Side chains at an antibody interface with a CZB domain

The surface this antibody Fv covers is a loop rich in charged residues and the neighbouring helical faces of a CZB domain-containing protein from Sulfurimonas.

The target sequence is: MGIQNRLFTTLVKVDHILFKSNAYSTVLNEDASKEFPDHKHCRMGQWYLGIGQERFGNTTAFKKMDAPHATVHDSVAKNMVFVKEHSVLKADHPKIIVENFKKMEDASMELFKDLDRMIKEYDETR

The starting Fv is: VH: QVQLVQSGAEVKKPGASVKVSCKAFGYTSTRSDIHWVRQAPGQGLEWVGWILIDNSGTNYAQKFQGRVTMTRDTSISTAYMELSRLRSDDTAVYYCARQRGGTLYEIIWGQGTMVTVSS VL: DIQMTQSPSSVSASVGDRVTIACRASESVNSRLNWYQQRPGKAPQLLIYAADNLRSGVPSRFSGSGSGTDFTLTINSLQPEDFATYYCQQYHDDPYTFGGGTKLEIK

This is the structural model for those sequences.
Amino acid sequence: MGIQNRLFTTLVKVDHILFKSNAYSTVLNEDASKEFPDHKHCRMGQWYLGIGQERFGNTTAFKKMDAPHATVHDSVAKNMVFVKEHSVLKADHPKIIVENFKKMEDASMELFKDLDRMIKEYDETR
Amino acid sequence: QVQLVQSGAEVKKPGASVKVSCKAFGYTSTRSDIHWVRQAPGQGLEWVGWILIDNSGTNYAQKFQGRVTMTRDTSISTAYMELSRLRSDDTAVYYCARQRGGTLYEIIWGQGTMVTVSS
Amino acid sequence: DIQMTQSPSSVSASVGDRVTIACRASESVNSRLNWYQQRPGKAPQLLIYAADNLRSGVPSRFSGSGSGTDFTLTINSLQPEDFATYYCQQYHDDPYTFGGGTKLEIK
Repeated sequence: MGIQNRLFTTLVKVDHILFKSNAYSTVLNEDASKEFPDHKHCRMGQWYLGIGQERFGNTTAFKKMDAPHATVHDSVAKNMVFVKEHSVLKADHPKIIVENFKKMEDASMELFKDLDRMIKEYDETR
Repeated sequence: QVQLVQSGAEVKKPGASVKVSCKAFGYTSTRSDIHWVRQAPGQGLEWVGWILIDNSGTNYAQKFQGRVTMTRDTSISTAYMELSRLRSDDTAVYYCARQRGGTLYEIIWGQGTMVTVSS
Repeated sequence: DIQMTQSPSSVSASVGDRVTIACRASESVNSRLNWYQQRPGKAPQLLIYAADNLRSGVPSRFSGSGSGTDFTLTINSLQPEDFATYYCQQYHDDPYTFGGGTKLEIK
């Protein structure tokens, strides 16, 4: 039981590492053809609204993780506006883009901590 | 350009049910969600709930839990909200609003559906 | 549920005036807050997203600010078309609650 839960949380972390990597690459290359899901439509979001809620919904960490998860996706969506408008290098946009990516990374760290806390809380209440 | 068209006005008696439709025209994405928002005459906006287009996941405001059901039929690009055990204070304009997933600004609204509940 | 308190509930102002509308959340919503404009008999329309980002096509006299619990919408140099009702909405946590609205009327 513990190994399956830890494998799943590792999978979710890897998904978001790849999500972030793709976001950086998309902005660097100004690839307006790329689309990114919001947090409700990624694999973690689908799990959170379904089986995750059933299994882990009583843990404090499960409830807490939605906010940082949303922030990761929202931060990318803000930067994609500049990519879609072909304005990445205009005005003060580079500074705003860096600030949004910083918010994304801080939220990603909180999300990963909450995933680990969720598993610990769940194991402690078995 | 995506446009939402809702079903026509309804007059209902207390205790009845109403089912409002919201049909999308134009380019649509399966990574969208539909929000339902109501507004009683002369009053503010009240969020009822949302439905995810890609998997039918739903979430309802607690006030409506047990009385509201949101569904969708992707083959005809239509979402539905059904409200049961109607009361006079359910009289309102019911709006659907579609947000395209992955964007923060792509929100479009239907024209609204007046539901009148009177004895 | 996160309660959104909007003030004032109405304001009378003249063309050319500066108006500020406040929205307070009962707990932090970070920057996950929208502002809507609603004209009589019409559906609401998104004005500002993520607290301070103007939707494309919205005039620059509109601005949003704030994060956490305290947010403001500011309209500089009111125009005749700005007389409408304004709502804030948080999308941080379900239910995605609205403020009570601010009706902006011509003086």

All structures and outcomes here are predictions, and none has been checked by experiment. Numbering is sequential along each chain and follows no antibody scheme. Each trial edits the parent, the best design so far.

Heavy-chain W50 rests against target K40 and L49. What happens with a smaller aromatic ring, W50->Y? Predicted binding is weaker, and tryptophan stays. The variant cannot be placed reliably, so it is only an inference that tyrosine covers these long side chains less well.

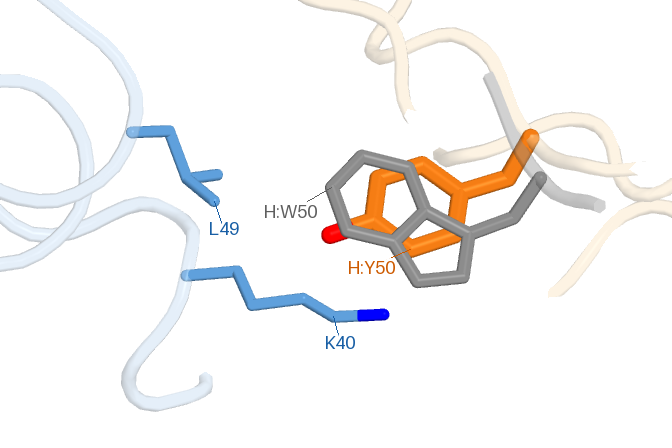
Heavy-chain W50->Y beside target K40 and L49, with the old side chain gray, the new one orange and target residues blue. Only one of the repeated predictions is pictured each time, with dashes for its possible hydrogen bonds; some don't hold up in repeat predictions, and the text doesn't count them.

Heavy-chain G102 grazes target F36, P37, D38 and A77. How does G102->I fare? The calculation strongly disfavors it, and glycine stays. No dependable binding geometry emerges; a branched side chain may not fit so near the target loop.

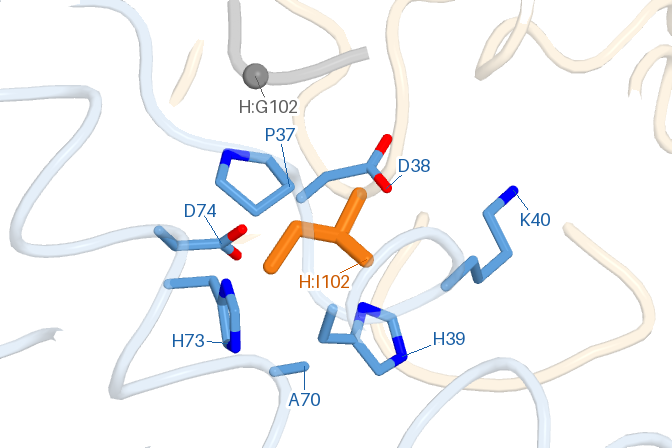
Heavy-chain G102->I, laid onto the parent's pose, with target P37 to K40, A70, H73 and D74.

Light-chain N30 just reaches target T71. Does adding a charge with N30->E matter? Predicted binding is essentially unchanged, and the edit is not kept. Glutamate only brushes target A67 and T71, while light-chain R32 trades packing on target A70 for a hydrogen bond to the A67 backbone, perhaps an even exchange.

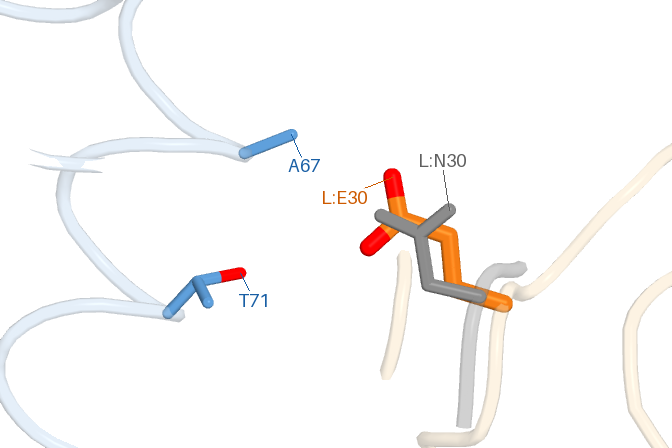
Light-chain N30->E beside target A67 and T71.

Heavy-chain G101 lightly touches target D38 and H41. What does G101->S do? It is predicted to stabilize the complex and enters the parent. Serine hydrogen-bonds to the backbone and side chain of D38 and to H41, against which it also packs. Its small hydroxyl seems well matched to this polar loop. Elsewhere, light-chain D93 gains a salt bridge to target K63.

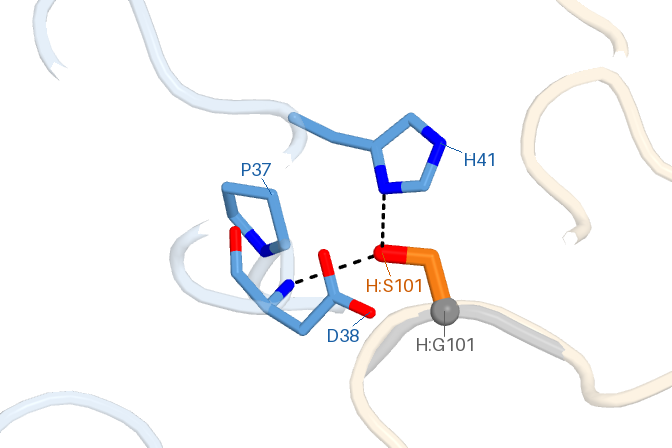
Heavy-chain G101->S with target P37, D38 and H41.

In this parent, light-chain H92 skims target D66 and A67. What follows from H92->R? The edit is disfavored by the calculation and dropped. Arginine only grazes D66, forming no salt bridge. The bridge from light-chain D93 to target K63 disappears, as does the packing of heavy-chain W50 and L52 on target K40, so the longer side chain may shift the interface for no return.

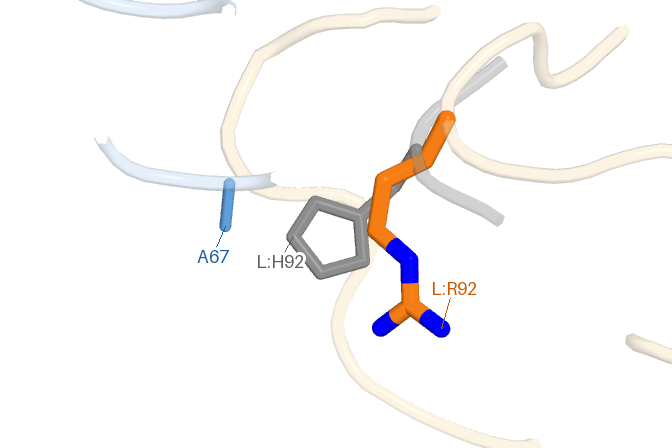
Light-chain H92->R beside target A67.

Heavy-chain T103 has no lasting contact with the target. Does T103->Y make a difference? Predicted binding is stronger, and this variant becomes the parent. Tyrosine lies against target E35 and K84, probably because its ring spans a gap that threonine cannot. That apparently outweighs the loss of heavy-chain W50 and L52 packing on target K40.

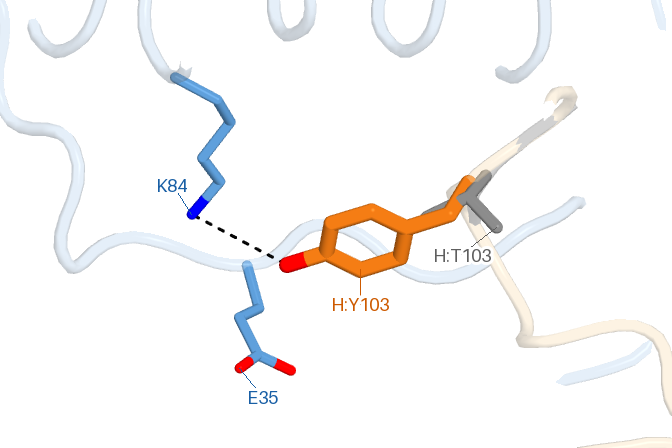
Heavy-chain T103->Y with target E35 and K84.

Heavy-chain S101 hydrogen-bonds to target D38 and H41. What if S101->A removes its hydroxyl? Predicted binding is much weaker, so serine stays. The variant has no trustworthy pose, but the comparison suggests that the hydrogen bonds are what make serine useful.

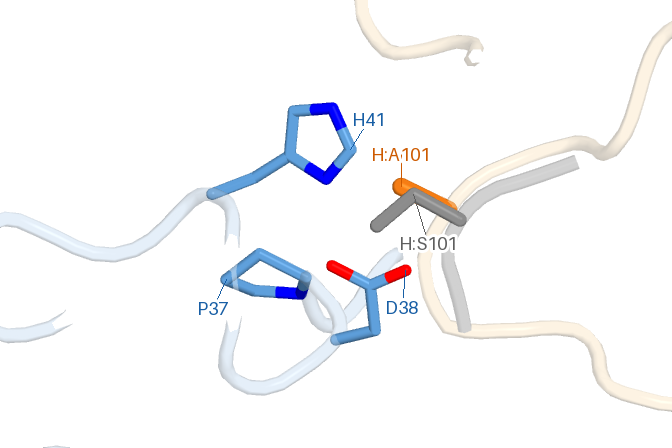
Heavy-chain S101->A with target P37, D38 and H41.

Heavy-chain G102 still sits lightly against target F36, P37, D38 and A77. How does a flexible side chain, G102->M, compare? It is predicted to destabilize the complex greatly and is discarded. As with isoleucine, the binding geometry is uncertain, and lack of room is a plausible cause.

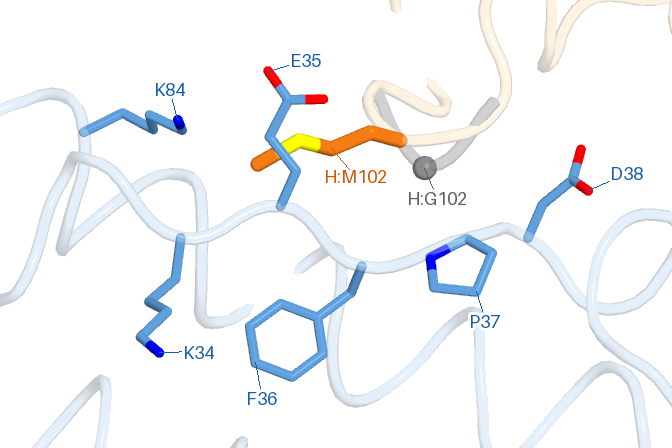
Heavy-chain G102->M with target K34 to D38 and K84.

Light-chain S31 makes no consistent target contact. What comes of S31->D? The calculation favors the edit, and it is carried forward. Aspartate forms a salt bridge with target K78, although it also sits near the like charge of target D74. The attraction presumably exceeds the repulsion.

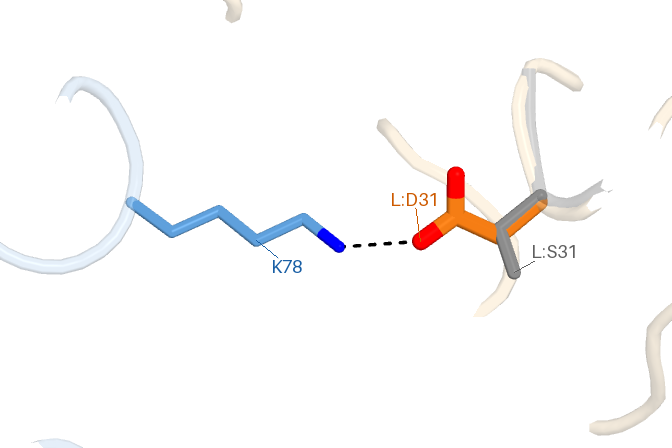
Light-chain S31->D beside target K78.

What about G102->P, which puts a rigid ring where the heavy-chain glycine brushes target F36 to D38 and A77? Predicted binding is far weaker, and the parent stands. There is no reliable pose to inspect. Taken with isoleucine and methionine, proline suggests that this position needs glycine's small size, its backbone freedom, or both.

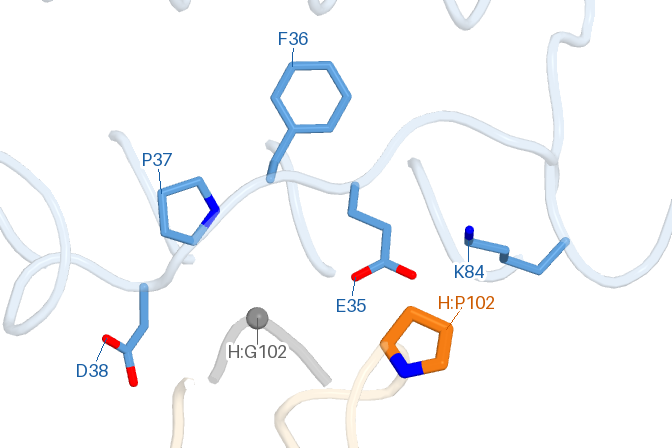
Heavy-chain G102->P, laid onto the parent's pose, with target E35 to D38 and K84.

Light-chain Y49, a framework residue, makes only glancing contact with target V81. What is the effect of Y49->M? It is strongly disfavored by the calculation, and tyrosine stays. Methionine holds no steady target contact, and light-chain D31 is no longer close to target D74. These small contact changes do not explain so large a penalty.

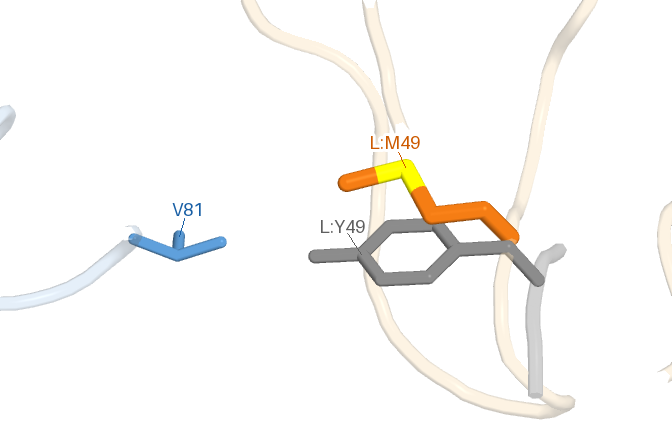
Light-chain Y49->M beside target V81.

And how does a short, branched side chain, light-chain Y49->V, fare in place of that ring near target V81? Predicted binding is again much weaker, and the edit is dropped. The contact changes match those for methionine. Perhaps tyrosine supports the neighbouring binding loops, though the target contacts cannot establish this.

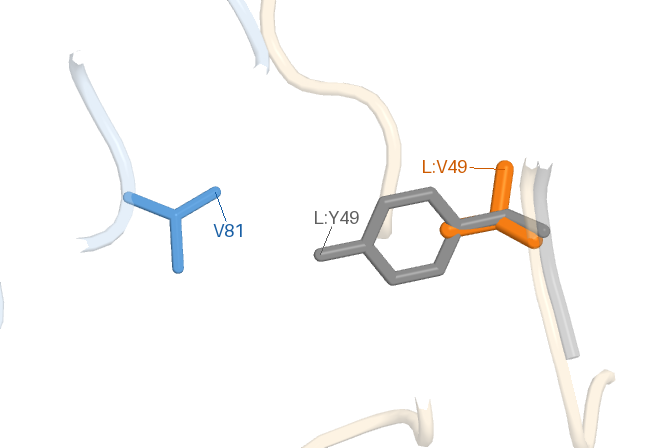
Light-chain Y49->V beside target V81.

Light-chain R32 leans on target A70 and forms a salt bridge with target D74. Where does R32->N lead? To much weaker predicted binding, so arginine remains. Asparagine scarcely reaches D74, and probably lacks both the length and the charge this site needs. Heavy-chain W50 regains packing on target K40 and light-chain D31 is no longer near D74, but these changes do not compensate.

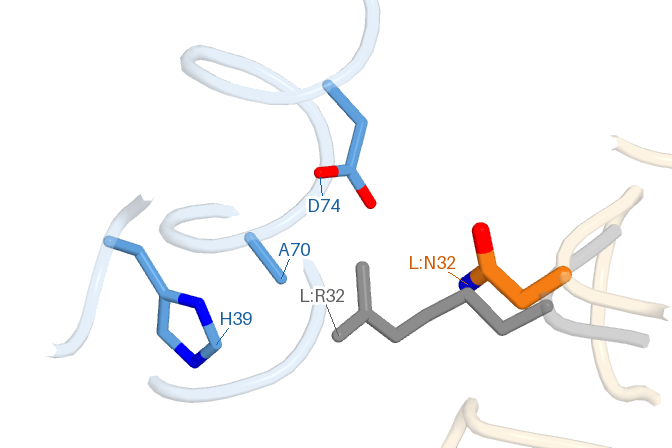
Light-chain R32->N with target H39, A70 and D74.

Heavy-chain S101 still bonds to target D38 and H41. What does a longer, nonpolar side chain, S101->M, do there? The calculation disfavors it heavily, and serine is retained. No pose is dependable, but methionine, like alanine and glycine, lacks the hydroxyl, and it may crowd the loop as well.

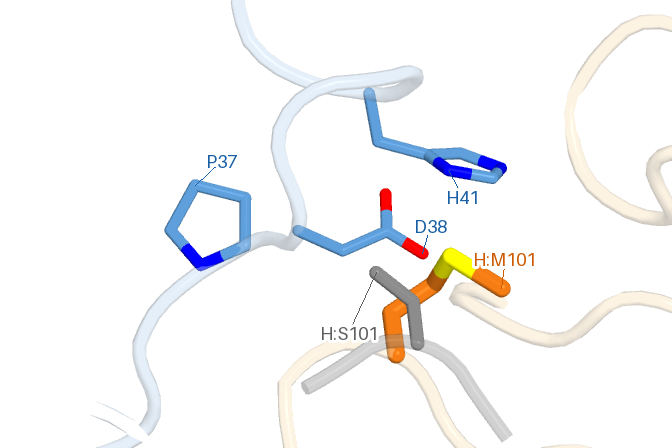
Heavy-chain S101->M with target P37, D38 and H41.

Heavy-chain H35 is in marginal contact with target K40. Does the larger ring of H35->W change things? Predicted binding stays about level, and the parent is kept. Tryptophan makes no persistent target contact, while light-chain Y96 gains a hydrogen bond to K40, which may offset the small loss.

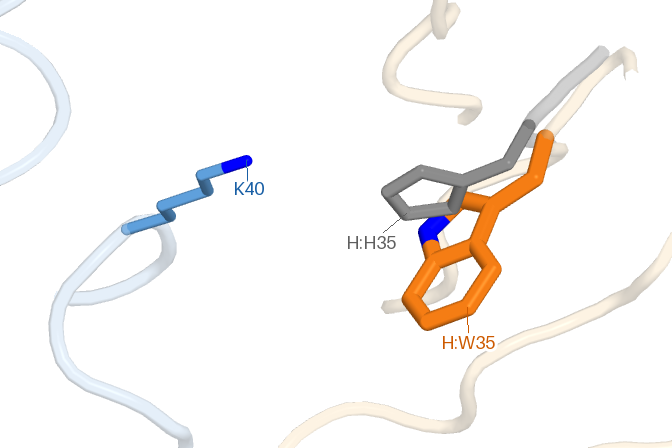
Heavy-chain H35->W beside target K40.

The best design carries heavy-chain G101->S/T103->Y and light-chain S31->D. Its predicted binding is much stronger than that of the starting Fv, and its interface is modelled with confidence.

Its sequence is: VH: QVQLVQSGAEVKKPGASVKVSCKAFGYTSTRSDIHWVRQAPGQGLEWVGWILIDNSGTNYAQKFQGRVTMTRDTSISTAYMELSRLRSDDTAVYYCARQRSGYLYEIIWGQGTMVTVSS VL: DIQMTQSPSSVSASVGDRVTIACRASESVNDRLNWYQQRPGKAPQLLIYAADNLRSGVPSRFSGSGSGTDFTLTINSLQPEDFATYYCQQYHDDPYTFGGGTKLEIK

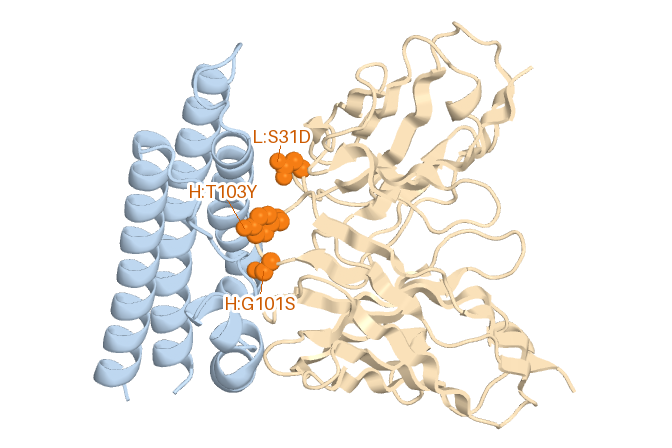
The whole final complex, with the target pale blue, the binder pale orange and side chains that differ from the start as orange spheres.

What, then, does this target want from a binder? At its loop, the predictions favor a small hydroxyl side chain, heavy-chain S101, bonding to target D38 and H41, followed by glycine at 102 and a tyrosine at 103 that reaches target E35 and K84. They also favor complementary charges: light-chain D31 opposite target K78, and the long light-chain R32 opposite target D74.

Other modelled contacts were not tested by edits. Heavy-chain D33 and R100 form salt bridges with target K40 and E35, respectively, and heavy-chain N55 hydrogen-bonds to target Q46. Heavy-chain R31 rests on target P37, while heavy-chain L104 and Y105 cover target A77, K78 and V81.

The predictions favor keeping the aromatic heavy-chain W50 against target L49, and light-chain Y49 despite its slight contact. They argue against nonpolar replacements at heavy-chain 101, bulk or proline at heavy-chain 102, a short neutral residue at light-chain 32, and arginine at light-chain 92.